Designing a minibinder against a DjlA domain protein from Desulfatibacillum

A surface that mixes charged and nonpolar side chains poses a double problem: a binder must cover the nonpolar groups closely without stranding the charges it buries. Here the surface is a largely helical site on the co-chaperone DjlA N-terminal domain-containing protein from Desulfatibacillum, and the binder has 81 residues. All structures and binding changes are computed predictions, not measurements.

Target sequence: MNENDVVACLANVLMIAGSDNKFTLQEQEIVEWVRLELGADDALLEQAVALVHGGNYQITPAGRFSDQVRNLEDMLLVSMADNTLAAEEKKEILHFAQQLKLTQDQINRMLAQTKALLKGVGRRCNACGTSLDPSDNFCTECGAKIQ

Starting binder: KPKFAKYITEELLDIIDELRDNYGFTNAELIEAFANIRLRMRIATKAILFPGRGSSENAEEMLESLVEEAREFLEKVRAAQ

Predicted complex (target, then binder):
């Protein structure tokens, strides 16, 4: 993918993550996950943020088939983190998936897999700040109890 | 390690696109054929990017194995031409 395609993939995810408000820790980690898998530096992410904040961006397919499938998965991942996802954003994700010619069964399976992947993302120890496994009841780094 | 994860995941995606572009696989066939590999790839990249107590070395080995599975699939398709 060229840099314009990478920016578009990031912008698509940011559109689903919602408004200008600060992202939750979970959303921040998902965006970082997406950025690193795309190989985007901070400058490309900043361009995507500016594009979305400009107010006229619309979710647009970018890259090759495999890039678009990954981008759909990324949008699903961030949508599962956003409890206030608007019906219009859900329709945009569905439209994007339909352009890839996915069946409803394939979309449902991707959703289920995405929900499982989200477990533990954004989970950090309040005492030392290290990342936690989804099942940790105590921090493996410092021993603090996880509430 | 993030650059390693990017390089490996891009090779996997290049193989999927090769199958689509040059061997006539449909979108639906590729989604089904690679569903498990894509899931395991995301688990491995998650482990590299958000490590818990464990090492990311097993996740890196998993990524290498996943690319090898995809290469083997591509080679079988090429041999059947």
């Amino acid at each position: 993918m060229n840099e314009n395609d990478v920016v578009a993939c990031l912008a698509n995810v940011l559109m689903i993550a919602g408004s200008d408000n600060k992202f939750t820790l979970q959303e921040q980690e998902i965006v970082e996950w997406v950025r690193l898998e795309l190989g985007a530096d901070d400058a490309l992410l900043e361009q995507a943020v500016a594009l979305v904040h400009g107010g006229n961006y619309q979710i647009t397919p970018a890259g090759r088939f495999s890039d678009q499938v990954r981008n759909l998965e990324d949008m699903l991942l961030v949508s599962m983190a956003d409890n206030t996802l608007a019906a219009e954003e859900k329709k945009e994700i569905l439209h994007f998936a339909q352009q890839l010619k996915l069946t409803q069964d394939q979309i449902n399976r991707m959703l289920a897999q995405t929900k499982a992947l989200l477990k533990g993302v954004g989970r950090r120890c309040n005492a030392c700040g290290t990342s936690l496994d989804p099942s940790d009841n105590f921090c493996t780094e410092c021993g603090a109890k996880i509430q | 390690k993030p650059k390693f994860a990017k390089y490996i995941t891009e090779e996997l995606l290049d193989i999927i696109d090769e199958l689509r572009d040059n061997y006539g696989f449909t979108n639906a066939e590729l989604i089904e054929a690679f569903a498990n590999i894509r899931l395991r790839m995301r688990i491995a990249t998650k482990a590299i990017l958000f490590p818990g107590r464990g090492s990311s070395e097993n996740a890196e080995e998993m990524l290498e194995s996943l690319v090898e599975e995809a290469r083997e699939f591509l080679e079988k398709v090429r041999a059947a031409q």

The binder meets the target mainly through its first two helices. Every replacement is made in the binder, and each variant is compared with the parent sequence, the best design up to that point. Only an improvement changes the parent.

1. Ala35Asp and Arg42Met alter helix 2, where Ala35 grazes target Gln113 and Arg42 forms salt bridges with target Glu37, Glu73 and Asp74 while packing against Leu117. The variant shows much poorer predicted binding. Asp35 gains a salt bridge with target Arg109, but Met42 keeps only the Leu117 contact. Leaving three carboxylates without their cation is a likely cost, although the two replacements cannot be separated.

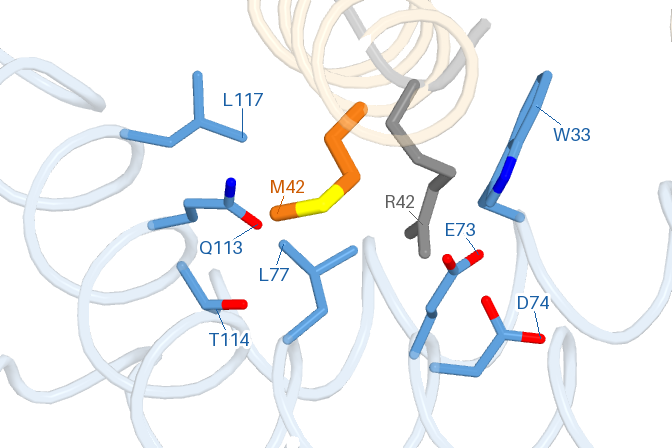
Arg42Met with target Trp33, Glu73, Asp74 and Leu117, showing the old side chain in gray, the new one in orange and target residues in blue. Throughout, dashed lines are the polar contacts of just the one model drawn; only those that persist from model to model count as bonds in the text.

2. Leu13Asn and Asp17Thr alter helix 1. Leu13 packs against target Ser66 and Arg70, while Asp17 pairs with target Arg64 and hydrogen-bonds to Ser66. If both go ahead, the parent sequence is expected to be roughly matched as a binder. Thr17 merely rests against Arg64, but Asn13 hydrogen-bonds to target Ser66 and Asp67, so one set of polar contacts may compensate for another.

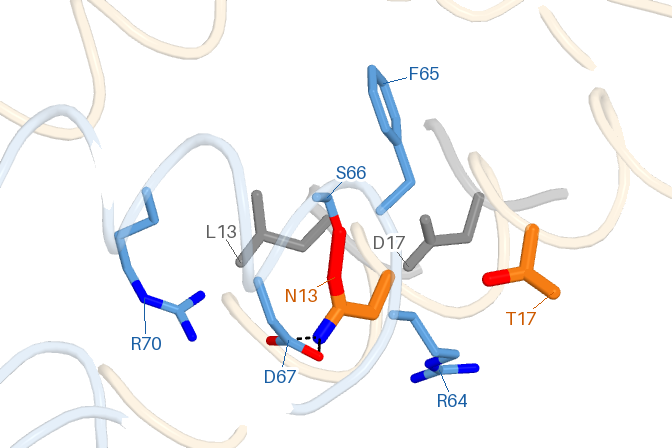
Leu13Asn and Asp17Thr with target Arg64, Ser66, Asp67 and Arg70.

3. Leu13Glu places a charge where leucine lies against target Ser66 and Arg70. The replacement weakens predicted binding. Glu13 forms salt bridges with target Arg64 and Arg70, yet sits near the like charge of Asp67, and binder Asp17 loses its hydrogen bonds to Ser66. Since neutral asparagine is tolerated in variant 2, the added charge is a plausible cause.

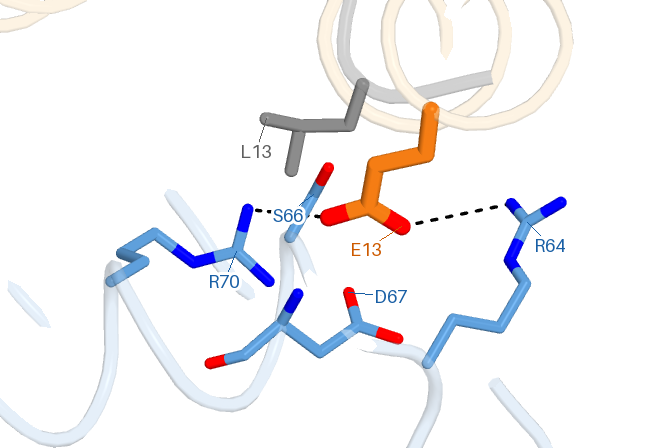
Leu13Glu with target Arg64, Ser66, Asp67 and Arg70.

4. Arg53Val shortens a residue in the loop after helix 2 that leans on target Thr140. Judged against the parent sequence, it confers essentially no change in predicted binding. Val53 only brushes target Thr130, which suggests that this outlying contact contributes little.

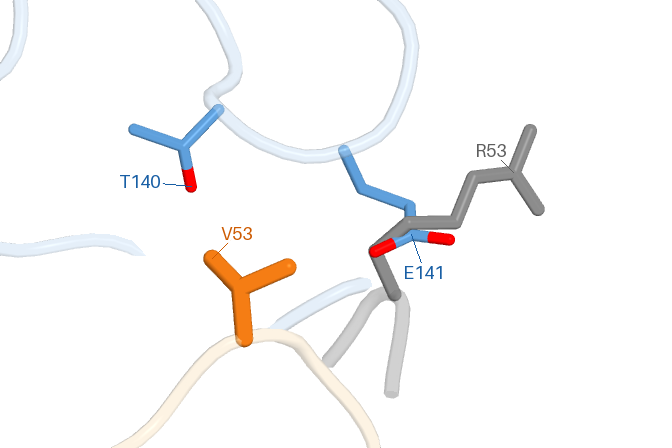
Arg53Val with target Thr140 and Glu141, the old binder superimposed on the new pose.

5. Arg42Tyr and Phe50Trp replace the arginine that bridges three target carboxylates and a loop phenylalanine lying against target Glu29 and Trp33. The variant shows far poorer predicted binding. The binder shifts, with Tyr42 packing against target Ile30, Trp33 and Leu77, and Trp50 against target Glu29 and Glu32. Trp50 may share the blame, but a second large loss accompanying removal of Arg42 suggests that packing cannot substitute for its charge.

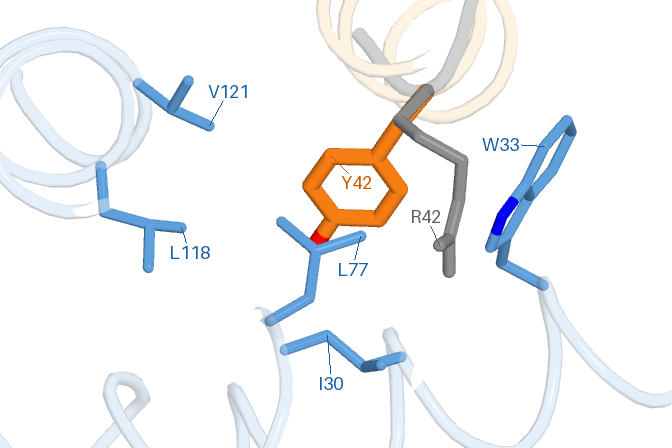
Arg42Tyr with target Ile30, Trp33 and Leu77, the old binder superimposed on the new pose.

6. Glu18Arg reverses a helix 1 charge that has no lasting target contact, and Leu30Phe enlarges a helix 2 residue touching target Phe65. With both in place, the parent sequence is predicted to remain the better binder. Arg18 finds no partner and Phe30 still meets Phe65, but binder Ile16 loses its packing against target Phe65 and Ser66. The larger ring may crowd this neighbor, though the charge reversal could also matter.

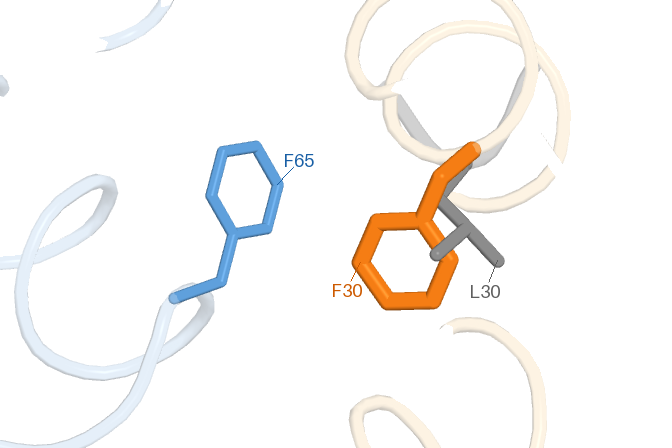
Leu30Phe with target Phe65.

7. Ile31Val removes one methylene group from a helix 2 residue packed against target Phe65, Val69, Leu102 and Gln106. It strengthens predicted binding, and the variant becomes the parent sequence. Val31 retains only Val69 and Leu102, while binder Ile43 gains contact with target Leu117 and binder Lys46 loses its hydrogen bonds to the target backbone. The smaller side chain may let the helix settle more comfortably against this nonpolar patch.

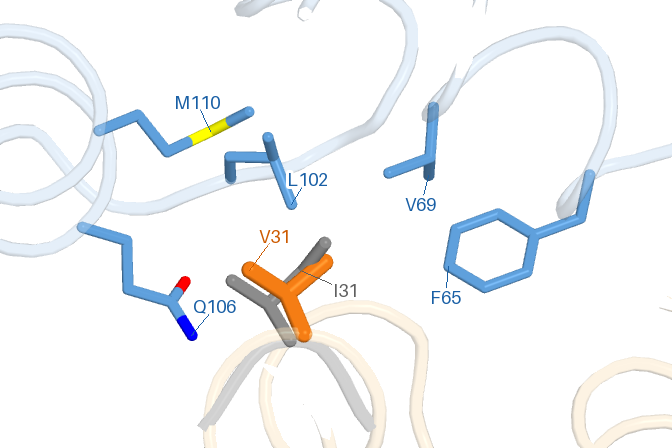
Ile31Val with target Phe65, Val69, Leu102 and Gln106, the old binder superimposed on the new pose.

8. Arg20Ser and Arg38Tyr remove two cations, the first packing from helix 1 against target Phe65, the second pairing from helix 2 with target Glu73. Relative to the parent sequence, they confer greatly diminished predicted binding. The variant has no reliable modelled placement, so its contacts cannot be read. Uncovering Phe65 or losing the salt bridge could each contribute.

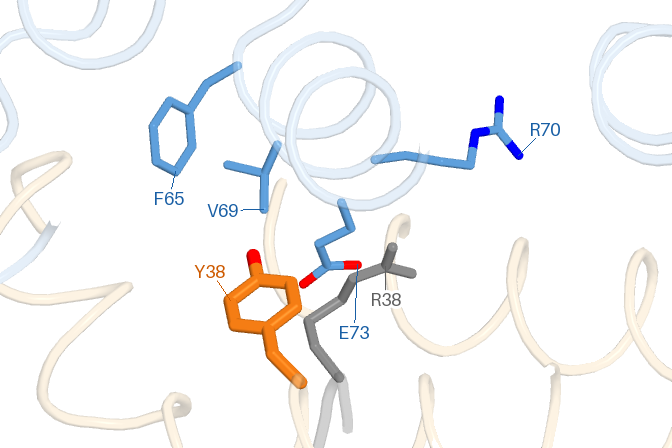
Arg38Tyr with target Phe65, Val69, Arg70 and Glu73.

9. Val31Leu lengthens the side chain that touches target Val69 and Leu102. The variant shows much poorer predicted binding. Leu31 also reaches target Phe65 and Gln106, just as isoleucine does, so the contacts alone do not explain so large a loss. Shape may: valine and isoleucine branch at the beta carbon, whereas leucine carries its bulk farther out, where room may be scarce.

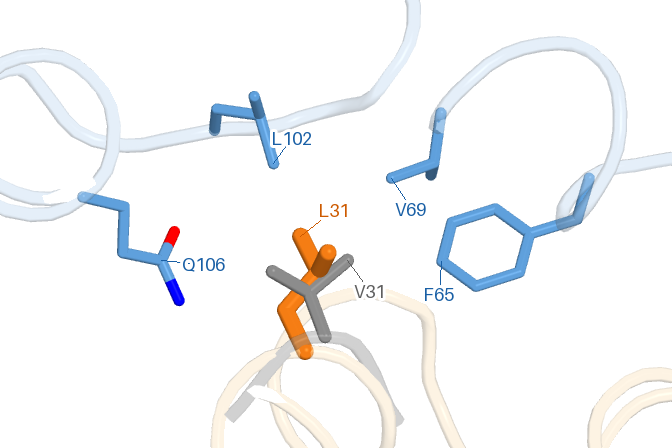
Val31Leu with target Phe65, Val69, Leu102 and Gln106, the old binder superimposed on the new pose.

10. Ile16Ala trims a helix 1 residue packed against target Phe65 and Ser66, and Met62Lys changes a helix 3 residue with no persistent target contact. If both go ahead, the parent sequence is expected to stay the better binder. Ala16 scarcely reaches Ser66, and binder Leu13 and Asp17 each lose a hydrogen bond to it. Ile16 probably helps seat helix 1, although Lys62, still clear of the target, might disturb the binder's fold.

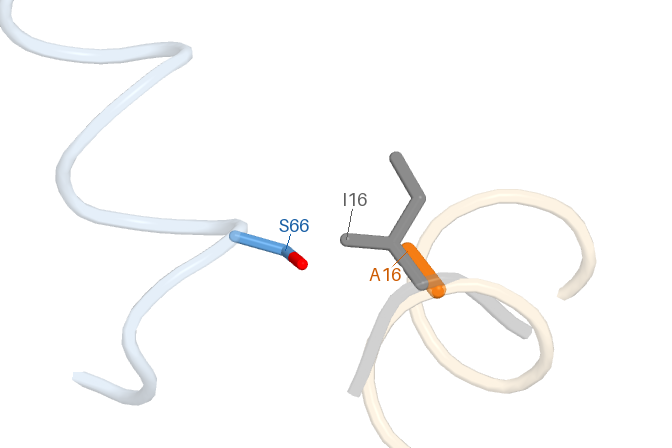
Ile16Ala with target Ser66, the old binder superimposed on the new pose.

11. Lys46Gly deletes a helix 2 side chain lying along target Glu29 and Trp33. It weakens predicted binding. Gly46 hardly meets Trp33, and a new salt bridge from binder Arg53 to target Glu29 does not make up the difference. The lysine's hydrocarbon stem probably serves to cover the indole ring, and glycine also tends to destabilize helices.

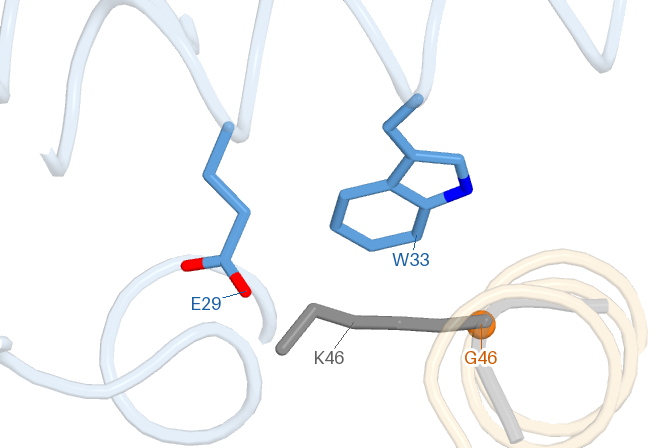
Lys46Gly with target Glu29 and Trp33.

12. Asn58Met changes a helix 3 residue that makes no regular contact with the target. Against the parent sequence, it confers no appreciable change in predicted binding. Met58 also stays off the interface, which probably explains the result despite small contact changes elsewhere.

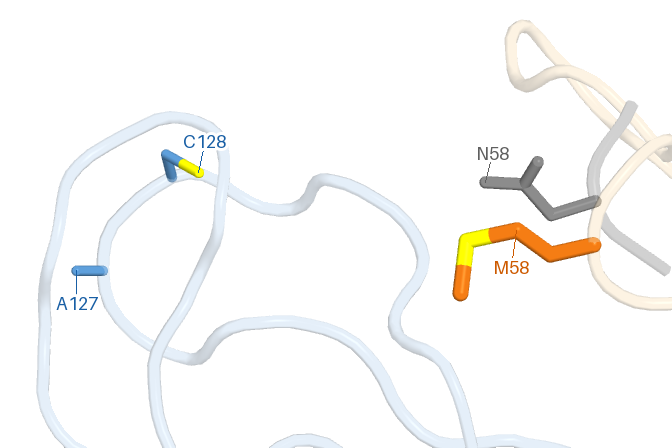
Asn58Met with target Ala127 and Cys128.

13. Lys6Ile replaces a helix 1 residue resting on target Leu38 and Gly39, and Ala35Ser adds a hydroxyl to a residue grazing target Gln113. The variant shows better predicted binding and becomes the parent sequence. The binder shifts, yet Ile6 only skims target Leu36, Glu37 and Gly39, and Ser35 remains marginally in touch with Gln113. These contacts do not account for the gain, and neither replacement can be credited alone.

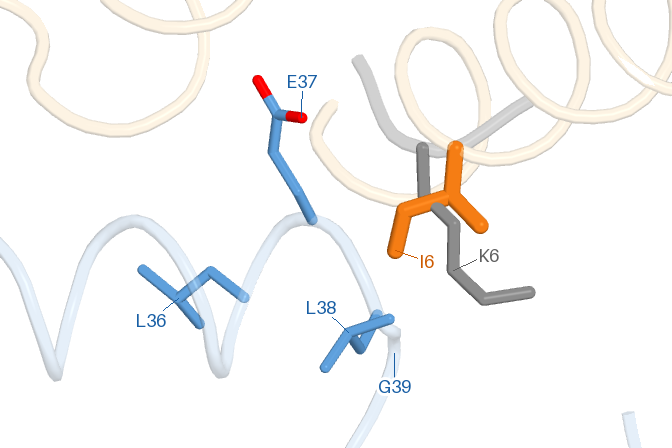
Lys6Ile with target Leu36, Glu37, Leu38 and Gly39.

14. Asp17Val removes the carboxylate that engages target Arg64 and Ser66, while Phe50Tyr adds a hydroxyl to the ring packed against target Glu32, Trp33 and Leu36. With both made, the parent sequence is predicted to be by far the better binder. No dependable pose emerges. Valine cannot make the aspartate's polar contacts and, unlike variant 2, this one has no Asn13 to compensate. Tyr50 may also fit poorly, so the cause remains uncertain.

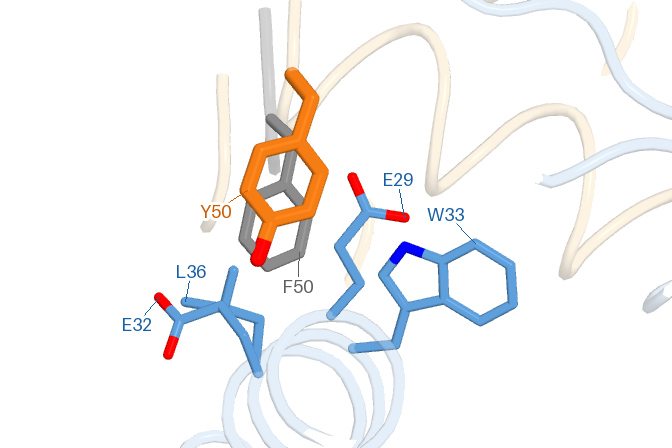
Phe50Tyr with target Glu29, Glu32, Trp33 and Leu36.

15. Ile6Val shortens the residue that skims target Leu36, Glu37 and Gly39. It leaves predicted binding about unchanged and is not carried forward. Val6 packs against Glu37 and Gly39, suggesting that this edge of the site accepts either branched side chain.

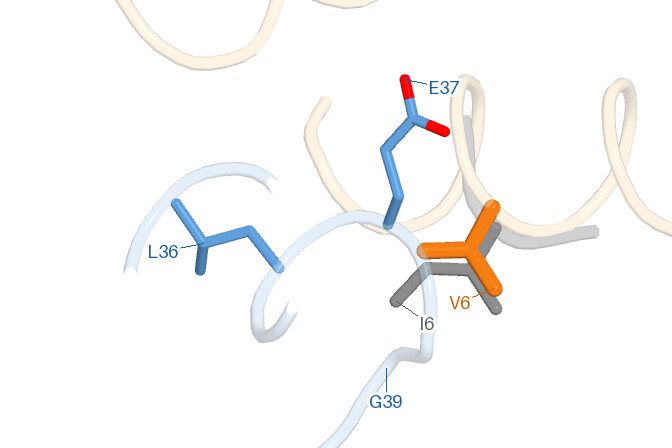
Ile6Val with target Leu36, Glu37 and Gly39.

16. Met62Tyr puts an aromatic ring at a helix 3 position that lacks a stable target contact. Judged against the parent sequence, it confers no real change in predicted binding. The pose shifts, but Tyr62 gains no lasting partner, consistent with a position outside the interface.

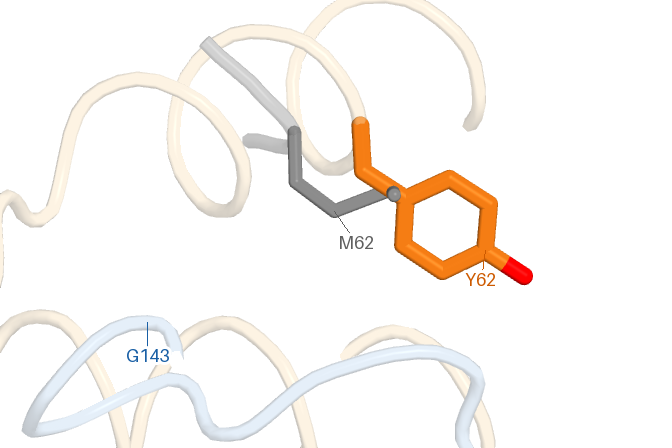
Met62Tyr with target Gly143.

The best design is variant 13, which carries Lys6Ile, Ile31Val and Ala35Ser. Its interface is modelled with confidence, and it is predicted to bind far better than the starting design.

Final binder: KPKFAIYITEELLDIIDELRDNYGFTNAELVEAFSNIRLRMRIATKAILFPGRGSSENAEEMLESLVEEAREFLEKVRAAQ

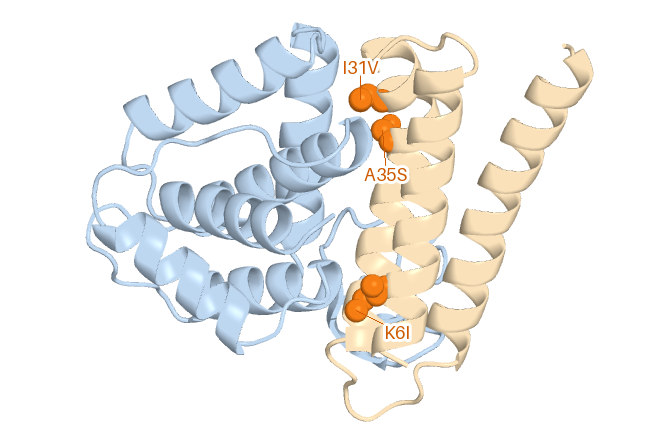
The final complex, with the target in pale blue, the binder in pale orange and the side chains that differ from the start as orange spheres.

The predictions favor a binder that answers the target's acidic cluster of Glu37, Glu73 and Asp74 with arginines at positions 38 and 42, though this evidence comes from paired replacements. At position 31, facing target Val69 and Leu102, they favor a compact branched side chain: valine over isoleucine, and either over leucine. Binder Ile16, Arg20 and Leu30 appear to suit target Phe65, while Lys46 and Phe50 supply a long stem and a nonpolar ring beside target Trp33. Near target Arg64 and Ser66, hydrogen-bonding partners seem useful, whether Asp17 or Asn13 with Thr17. Isoleucine or valine at position 6, together with Ser35, is also favored, while positions 53, 58 and 62 show some latitude.

The predictions argue against neutralizing the two helix 2 arginines, placing glutamate at position 13 beside target Asp67, stripping the side chains at 16 or 46, and adding bulk at 31 or perhaps 30. At this site they appear to reward fit and well-placed charge more than additional contacts.